# Nanobody mutations at the interface with a Paraburkholderia phage tail protein

Target, a phage tail protein from Paraburkholderia: MALKKEILIAAVGAPATIHRVDSVTINKLGNTTVANISSFYSTSALSQGLQPLAQISMPLEGLPAKGQDAWEFAEAALAAAAPDGETVEAVIGQQGVDRYIFASAEILDL

Starting nanobody, numbered sequentially along the chain: EVQLVESGGGLVQAGGSLRLSCVASGITLNNGGTAWYRQPPGNERDWVATIYRGEPFYADSVKGRFTVSRDNAKNTLYLQMNSLEPEDTATYYCWDYRRQIWGQGTLVTVSS

Predicted structure:
Amino acid sequence: MALKKEILIAAVGAPATIHRVDSVTINKLGNTTVANISSFYSTSALSQGLQPLAQISMPLEGLPAKGQDAWEFAEAALAAAAPDGETVEAVIGQQGVDRYIFASAEILDL
Amino acid sequence: EVQLVESGGGLVQAGGSLRLSCVASGITLNNGGTAWYRQPPGNERDWVATIYRGEPFYADSVKGRFTVSRDNAKNTLYLQMNSLEPEDTATYYCWDYRRQIWGQGTLVTVSS
């Protein structure tokens, strides 16, 4: 369960290619789901247990539907296109991470 | 239409040099991150070098041998490859982080 997208991690001067959702936290009271993501240089780096280049906490809109897999909900929400169809530059810089940084990422079954 | 077109690939002997070009149309390279990647035969695409806000970055395997640069007047990204090794054999791709597009690639073959 991972997303594939080339995202430049400006602080380290290298791209992250594979993004693993490490946890999904569902808050019914707040109507919020939060995904925590580790971003790795490559699939090889992930499989070898190397340190991620970035770790991201991403609030998502709404909750999984009753019976919906929370991992599928989170990955679909992360990969969803931005409103109005605008493309977000695939760079994580010094400021906060854009909600749609993972838009159109390929979803992989690891 | 946004398009990236690579050129300059070919066959070269180990120890030799090549310069690759990536010409962009429909997008101006000067404000975004643009990178070179390569895909060796039968392997995944690997990052090679990026230029972002005028600053170059390199994968460890190419540091000291490769130089990325950009000519804003020609809207062209370059990769100067020196001291080529057989392990550098790959199809080289240009990538733009803003539009998230690939070029078609240019083949580099390094023979020993």

All structures and binding effects here are predictions from modelled interfaces, not measurements.

## The CDR loops around target E6, L8 and E89

The first candidate, G32N with R98Y, is strongly disfavored by the calculation. In the starting nanobody, R98 in CDR3 rests against target E89, which G32 in CDR1 only grazes. The mutant has no reliable pose. Losing a positive charge beside E89 may matter, but the two mutations cannot be separated.

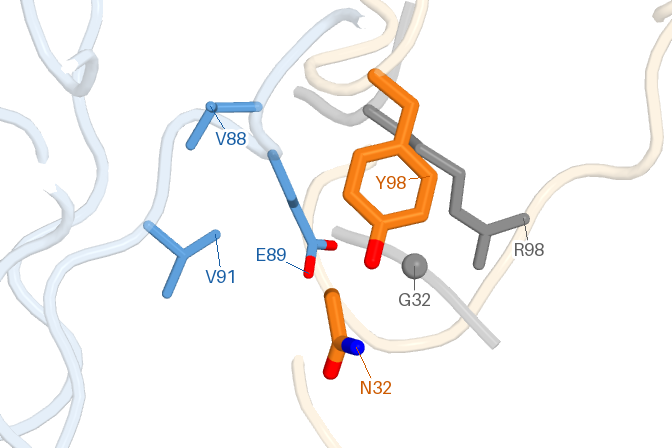
R98Y and G32N, overlaid on the earlier pose near target V88, E89 and V91, with old side chains gray, new ones orange and target residues blue. Each close-up shows one of several predicted models, with close polar atoms joined by dashes; the description keeps to bonds found in a majority of the models.

W95E is predicted to bind much more weakly. The CDR3 tryptophan lies against target E6, and with glutamate the model finds no dependable placement. Replacing a broad ring with a negative charge beside another acid probably costs packing and adds repulsion.

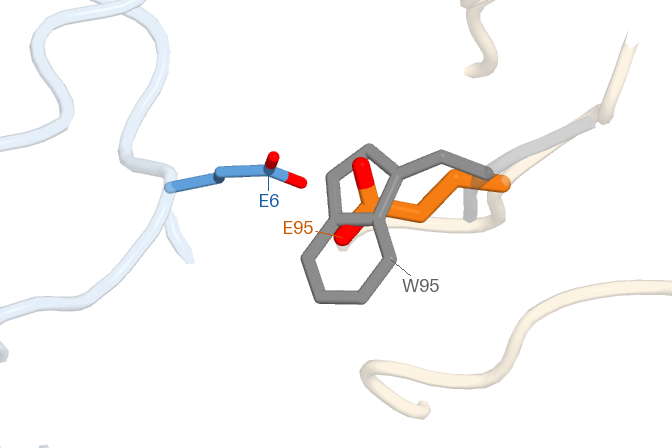
W95E beside target E6.

Combining N31D, Y52N and Y97L is computed to be highly unfavorable. N31 has no persistent contact, but Y52 in CDR2 covers target L8, A10 and V91. Y97 in CDR3 contacts target E6, I7, L8, A90 and V91, and its backbone hydrogen-bonds to that of A90. The pose becomes uncertain, plausibly because two rings leave a largely nonpolar patch together.

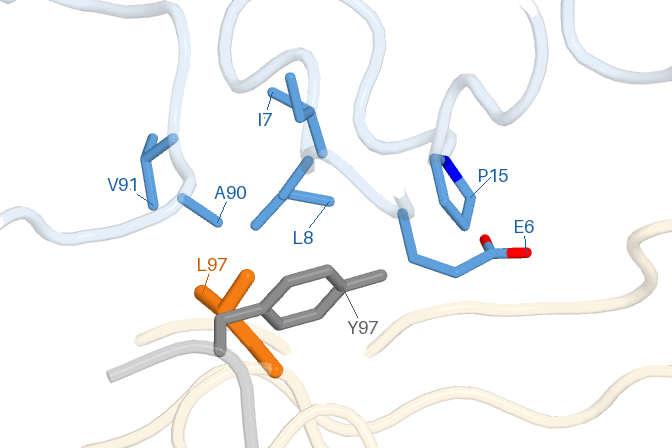
Y97L among target E6, I7, L8, P15, A90 and V91.

The pair Y97F and R98K is favored by the calculation and becomes the parent sequence. F97 retains the backbone bond and the packing on target E6, I7, L8 and A90, while exchanging V91 for P15. K98 stays positive but only brushes target T87, V88 and E89. Elsewhere, binder Y37 reaches target P15, F57 reaches V12, and T50 hydrogen-bonds to the G13 backbone. The nanobody may settle more closely, though neither mutation can be credited alone.

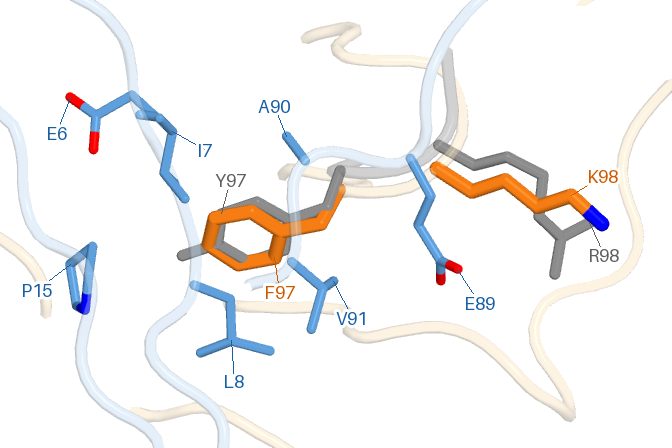
Y97F and R98K with target E6, I7, L8, P15, E89, A90 and V91.

With G33A, Y52G and F97Y, predicted binding is far weaker than for the new parent. G33 in CDR1 lightly touches target L8 and E89 before the change, and no convincing pose remains afterward. Glycine at 52 removes the whole side chain covering target L8, A10 and V91, a possible cause alongside the hydroxyl restored at 97.

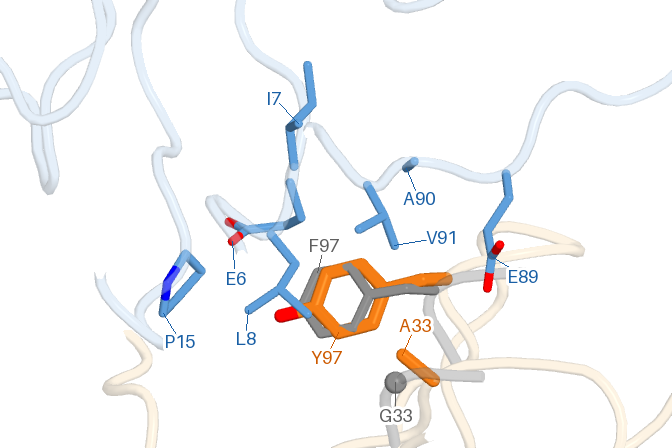
F97Y and G33A with target E6, I7, L8, P15, E89, A90 and V91.

## CDR3 and its neighbors around target T87 to V91

Q100P is predicted to bind more tightly and is carried forward. Q100 in CDR3 hydrogen-bonds to target K5 and the V88 backbone and packs against A90, whereas proline makes no lasting contact. However, the binder's G33 backbone gains a hydrogen bond to target E89, and K98 now lies against T87 and E89. Proline restricts backbone motion, so it may hold CDR3 in a shape that suits the neighboring contacts.

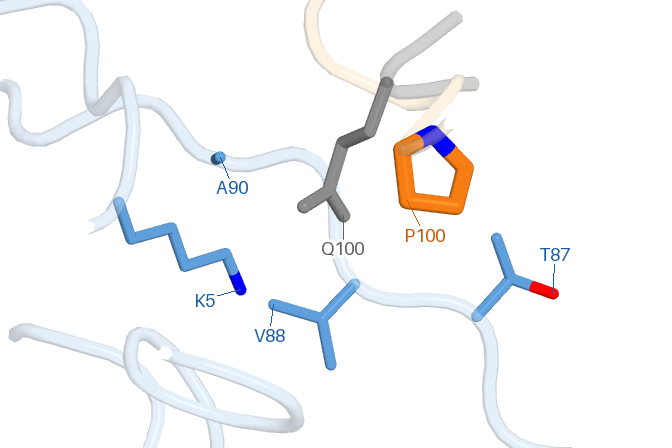
Q100P near target K5, T87, V88 and A90.

The calculation strongly disfavors F97Y on its own. Tyrosine keeps the backbone bond to target A90 and contacts with E6, L8 and A90, but loses I7 and P15. The added hydroxyl seems to stop the ring from seating as well in this nonpolar site. Since the starting nanobody docks with tyrosine, the size of the penalty may depend on the surrounding loop.

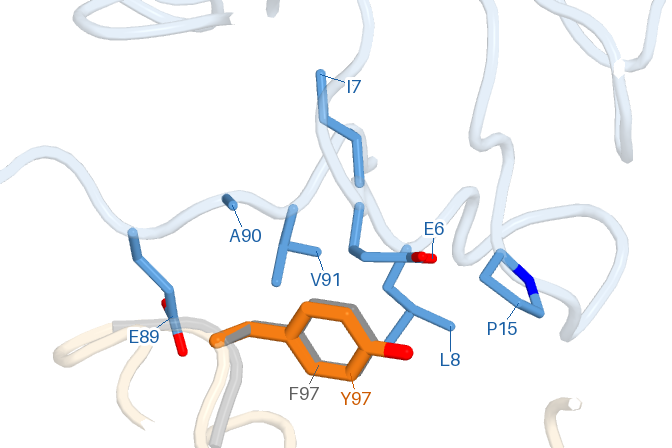
F97Y among target E6, I7, L8, P15, E89, A90 and V91.

A candidate carrying G32E, F57M and F97K is computed to be very unfavorable. In the parent, F57 in CDR2 covers target V12 and G13, and F97 fills the site around I7, L8 and P15. The mutant cannot be placed with confidence. A charge in that nonpolar site, an acid near target E89 and the lost ring at 57 could each contribute.

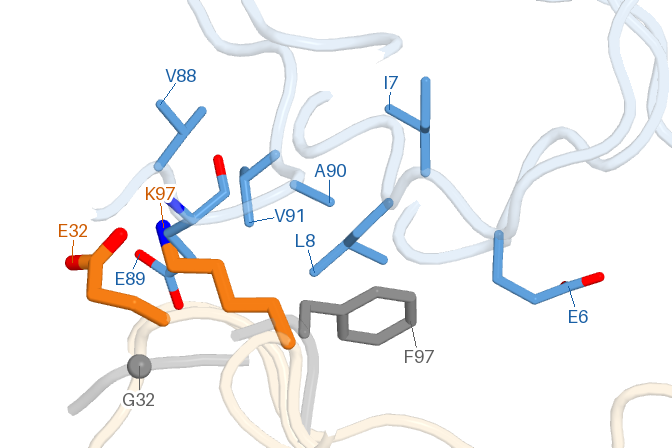
F97K and G32E, overlaid on the earlier pose with target E6, I7, L8, V88, E89, A90 and V91.

For K98N, the prediction is much weaker binding. Asparagine still touches target E89 but no longer T87, and the bond from binder G33 to E89 disappears. A short, neutral side chain probably lacks both the reach of lysine and its attraction to glutamate.

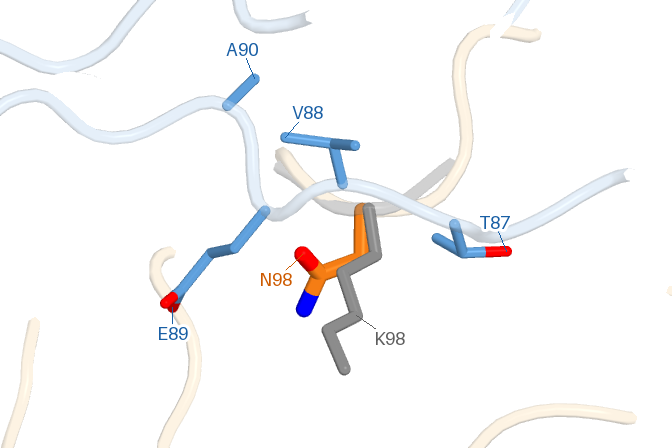
K98N beside target T87, V88, E89 and A90.

Y52M, F57Q and F97V together are heavily disfavored by the calculation. They remove the rings over target L8, A10 and V91, over V12 and G13, and beside I7 and P15, leaving no credible pose. Methionine and valine are nonpolar, so ring size and shape may matter too, although no single mutation is isolated.

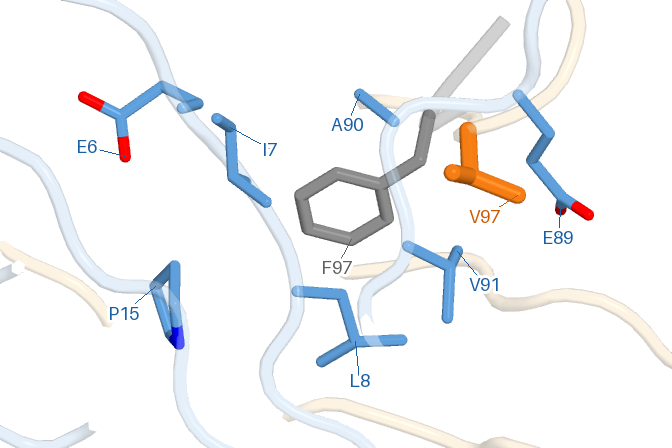
F97V, overlaid on the earlier pose with target E6, I7, L8, P15, E89, A90 and V91.

## CDR1 and position 98 beside target E89

G32N with K98Y is predicted to bind more weakly than the parent sequence. Y98 contacts target T87 and E89 as lysine does, but without a charge. N32 loses glycine's faint contact with E89, and the G33 backbone bond is also lost.

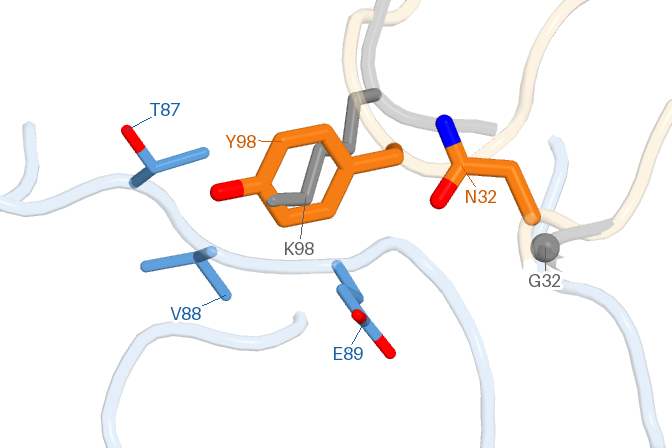
K98Y and G32N near target T87, V88 and E89.

K98Y alone is computed to be unfavorable. The ring again lies against target T87 and E89, and binder G33 again loses its bond. This mutation is therefore enough to incur a penalty without G32N, suggesting that packing does not replace lysine's charge.

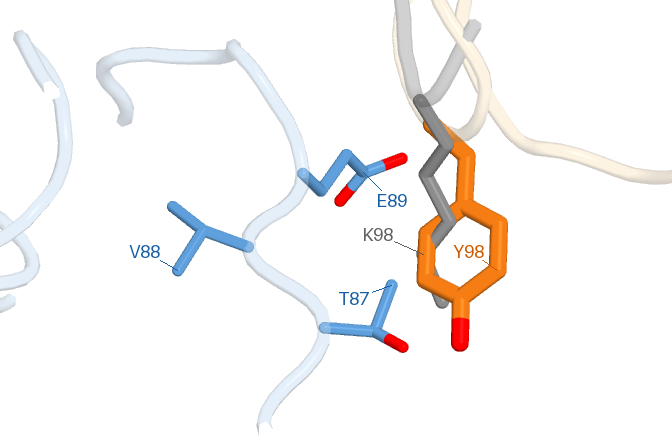
K98Y beside target T87, V88 and E89.

The calculation disfavors N30G combined with K98Y. Position 30 in CDR1 has no stable contact as either residue, and Y98 still meets target T87 and E89. Here the G33 bond is not lost, so its loss cannot fully explain the cost of tyrosine. The missing charge is the common feature.

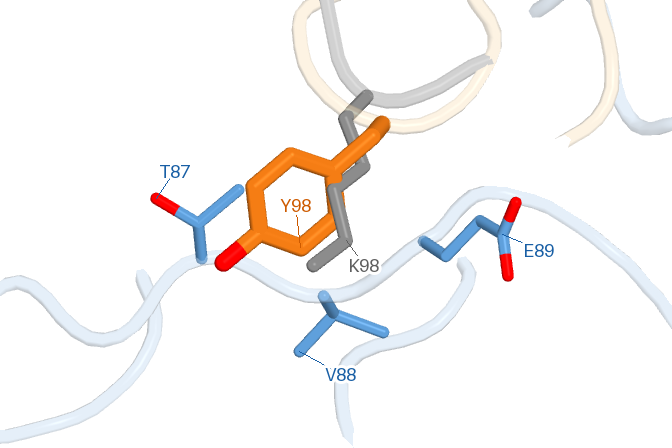
K98Y, in the candidate with N30G, beside target T87, V88 and E89.

Predicted binding is weaker for N30S with K98Q. S30 makes no sustained contact, while Q98 keeps target E89 but gives up T87, and the G33 bond goes. Although glutamine is not tested alone, the result fits a preference for a long, positive side chain.

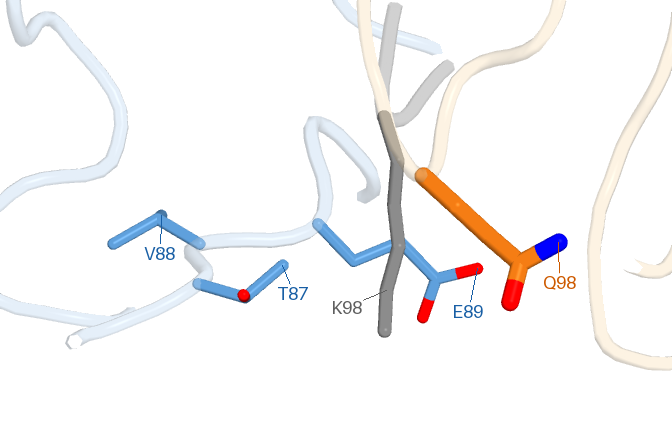
K98Q beside target T87, V88 and E89.

## CDR1 and CDR2 along target L8 to G13 and E89

G33A, T34L and F57Y are together computed to be favorable, and this candidate becomes the parent sequence. A33 preserves the backbone bond to target E89, position 34 has no steady contact before or after, and Y57 covers V12 and G13 as phenylalanine does. The new interaction is a hydrogen bond from binder N30 to E89. CDR1 may be better arranged, but the contacts do not show which mutation is responsible.

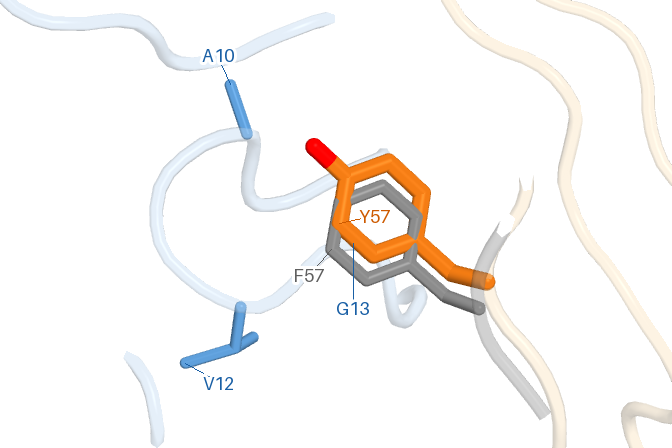
F57Y near target A10, V12 and G13.

Y52F with Y57P is predicted to bind more weakly. F52 holds target L8 and V91 but loses A10, and P57 retains G13 but loses V12. Binder N30 also loses its bond to E89, and K98 its contact with T87. Reduced coverage by CDR2 may shift the whole nanobody, though the two mutations are not separated.

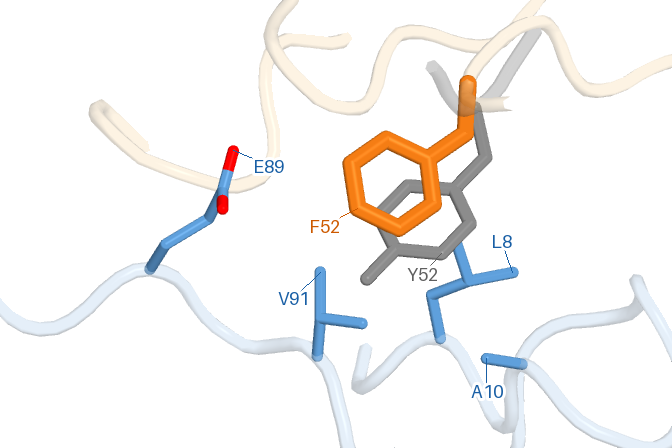
Y52F near target L8, A10, E89 and V91.

## What the target asks of a binder

The best design carries G33A, T34L, F57Y, Y97F, R98K and Q100P. It has a confidently modelled interface and is predicted to bind much more tightly than the starting nanobody.

Its sequence is: EVQLVESGGGLVQAGGSLRLSCVASGITLNNGALAWYRQPPGNERDWVATIYRGEPYYADSVKGRFTVSRDNAKNTLYLQMNSLEPEDTATYYCWDFKRPIWGQGTLVTVSS

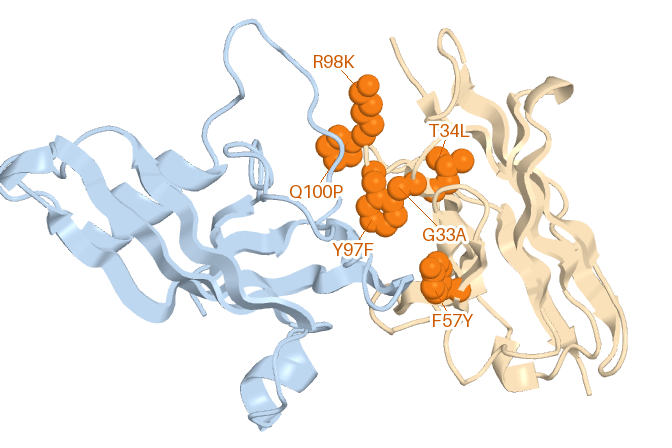
The final complex, with the target pale blue, the binder pale orange and side chains that differ from the start as orange spheres.

The predictions favor aromatic coverage of the target's strand residues and adjoining loops. Binder F97 is central, packing among target E6, I7, L8, P15 and A90 and bonding to the A90 backbone. Y52 covers target L8, A10 and V91, and a ring at 57 covers V12 and G13, although the evidence for those two positions comes from combined mutations.

Target E6 is met by binder W95 and by framework residues Y37 and W102. Binder W47 rests on target A14, P15 and Y41, and T50 contacts L8 and the G13 backbone. Of these binder positions, only 95 is tested.

Around target E89, the calculation favors lysine at 98, accompanied by hydrogen bonds from N30 and the backbone at 33. It also favors proline at 100, apparently for loop shape rather than contact. The changes it disfavors are an acid at 95, a hydroxyl on the ring of F97, neutral replacements for K98, and combinations that strip rings from 52, 57 or 97.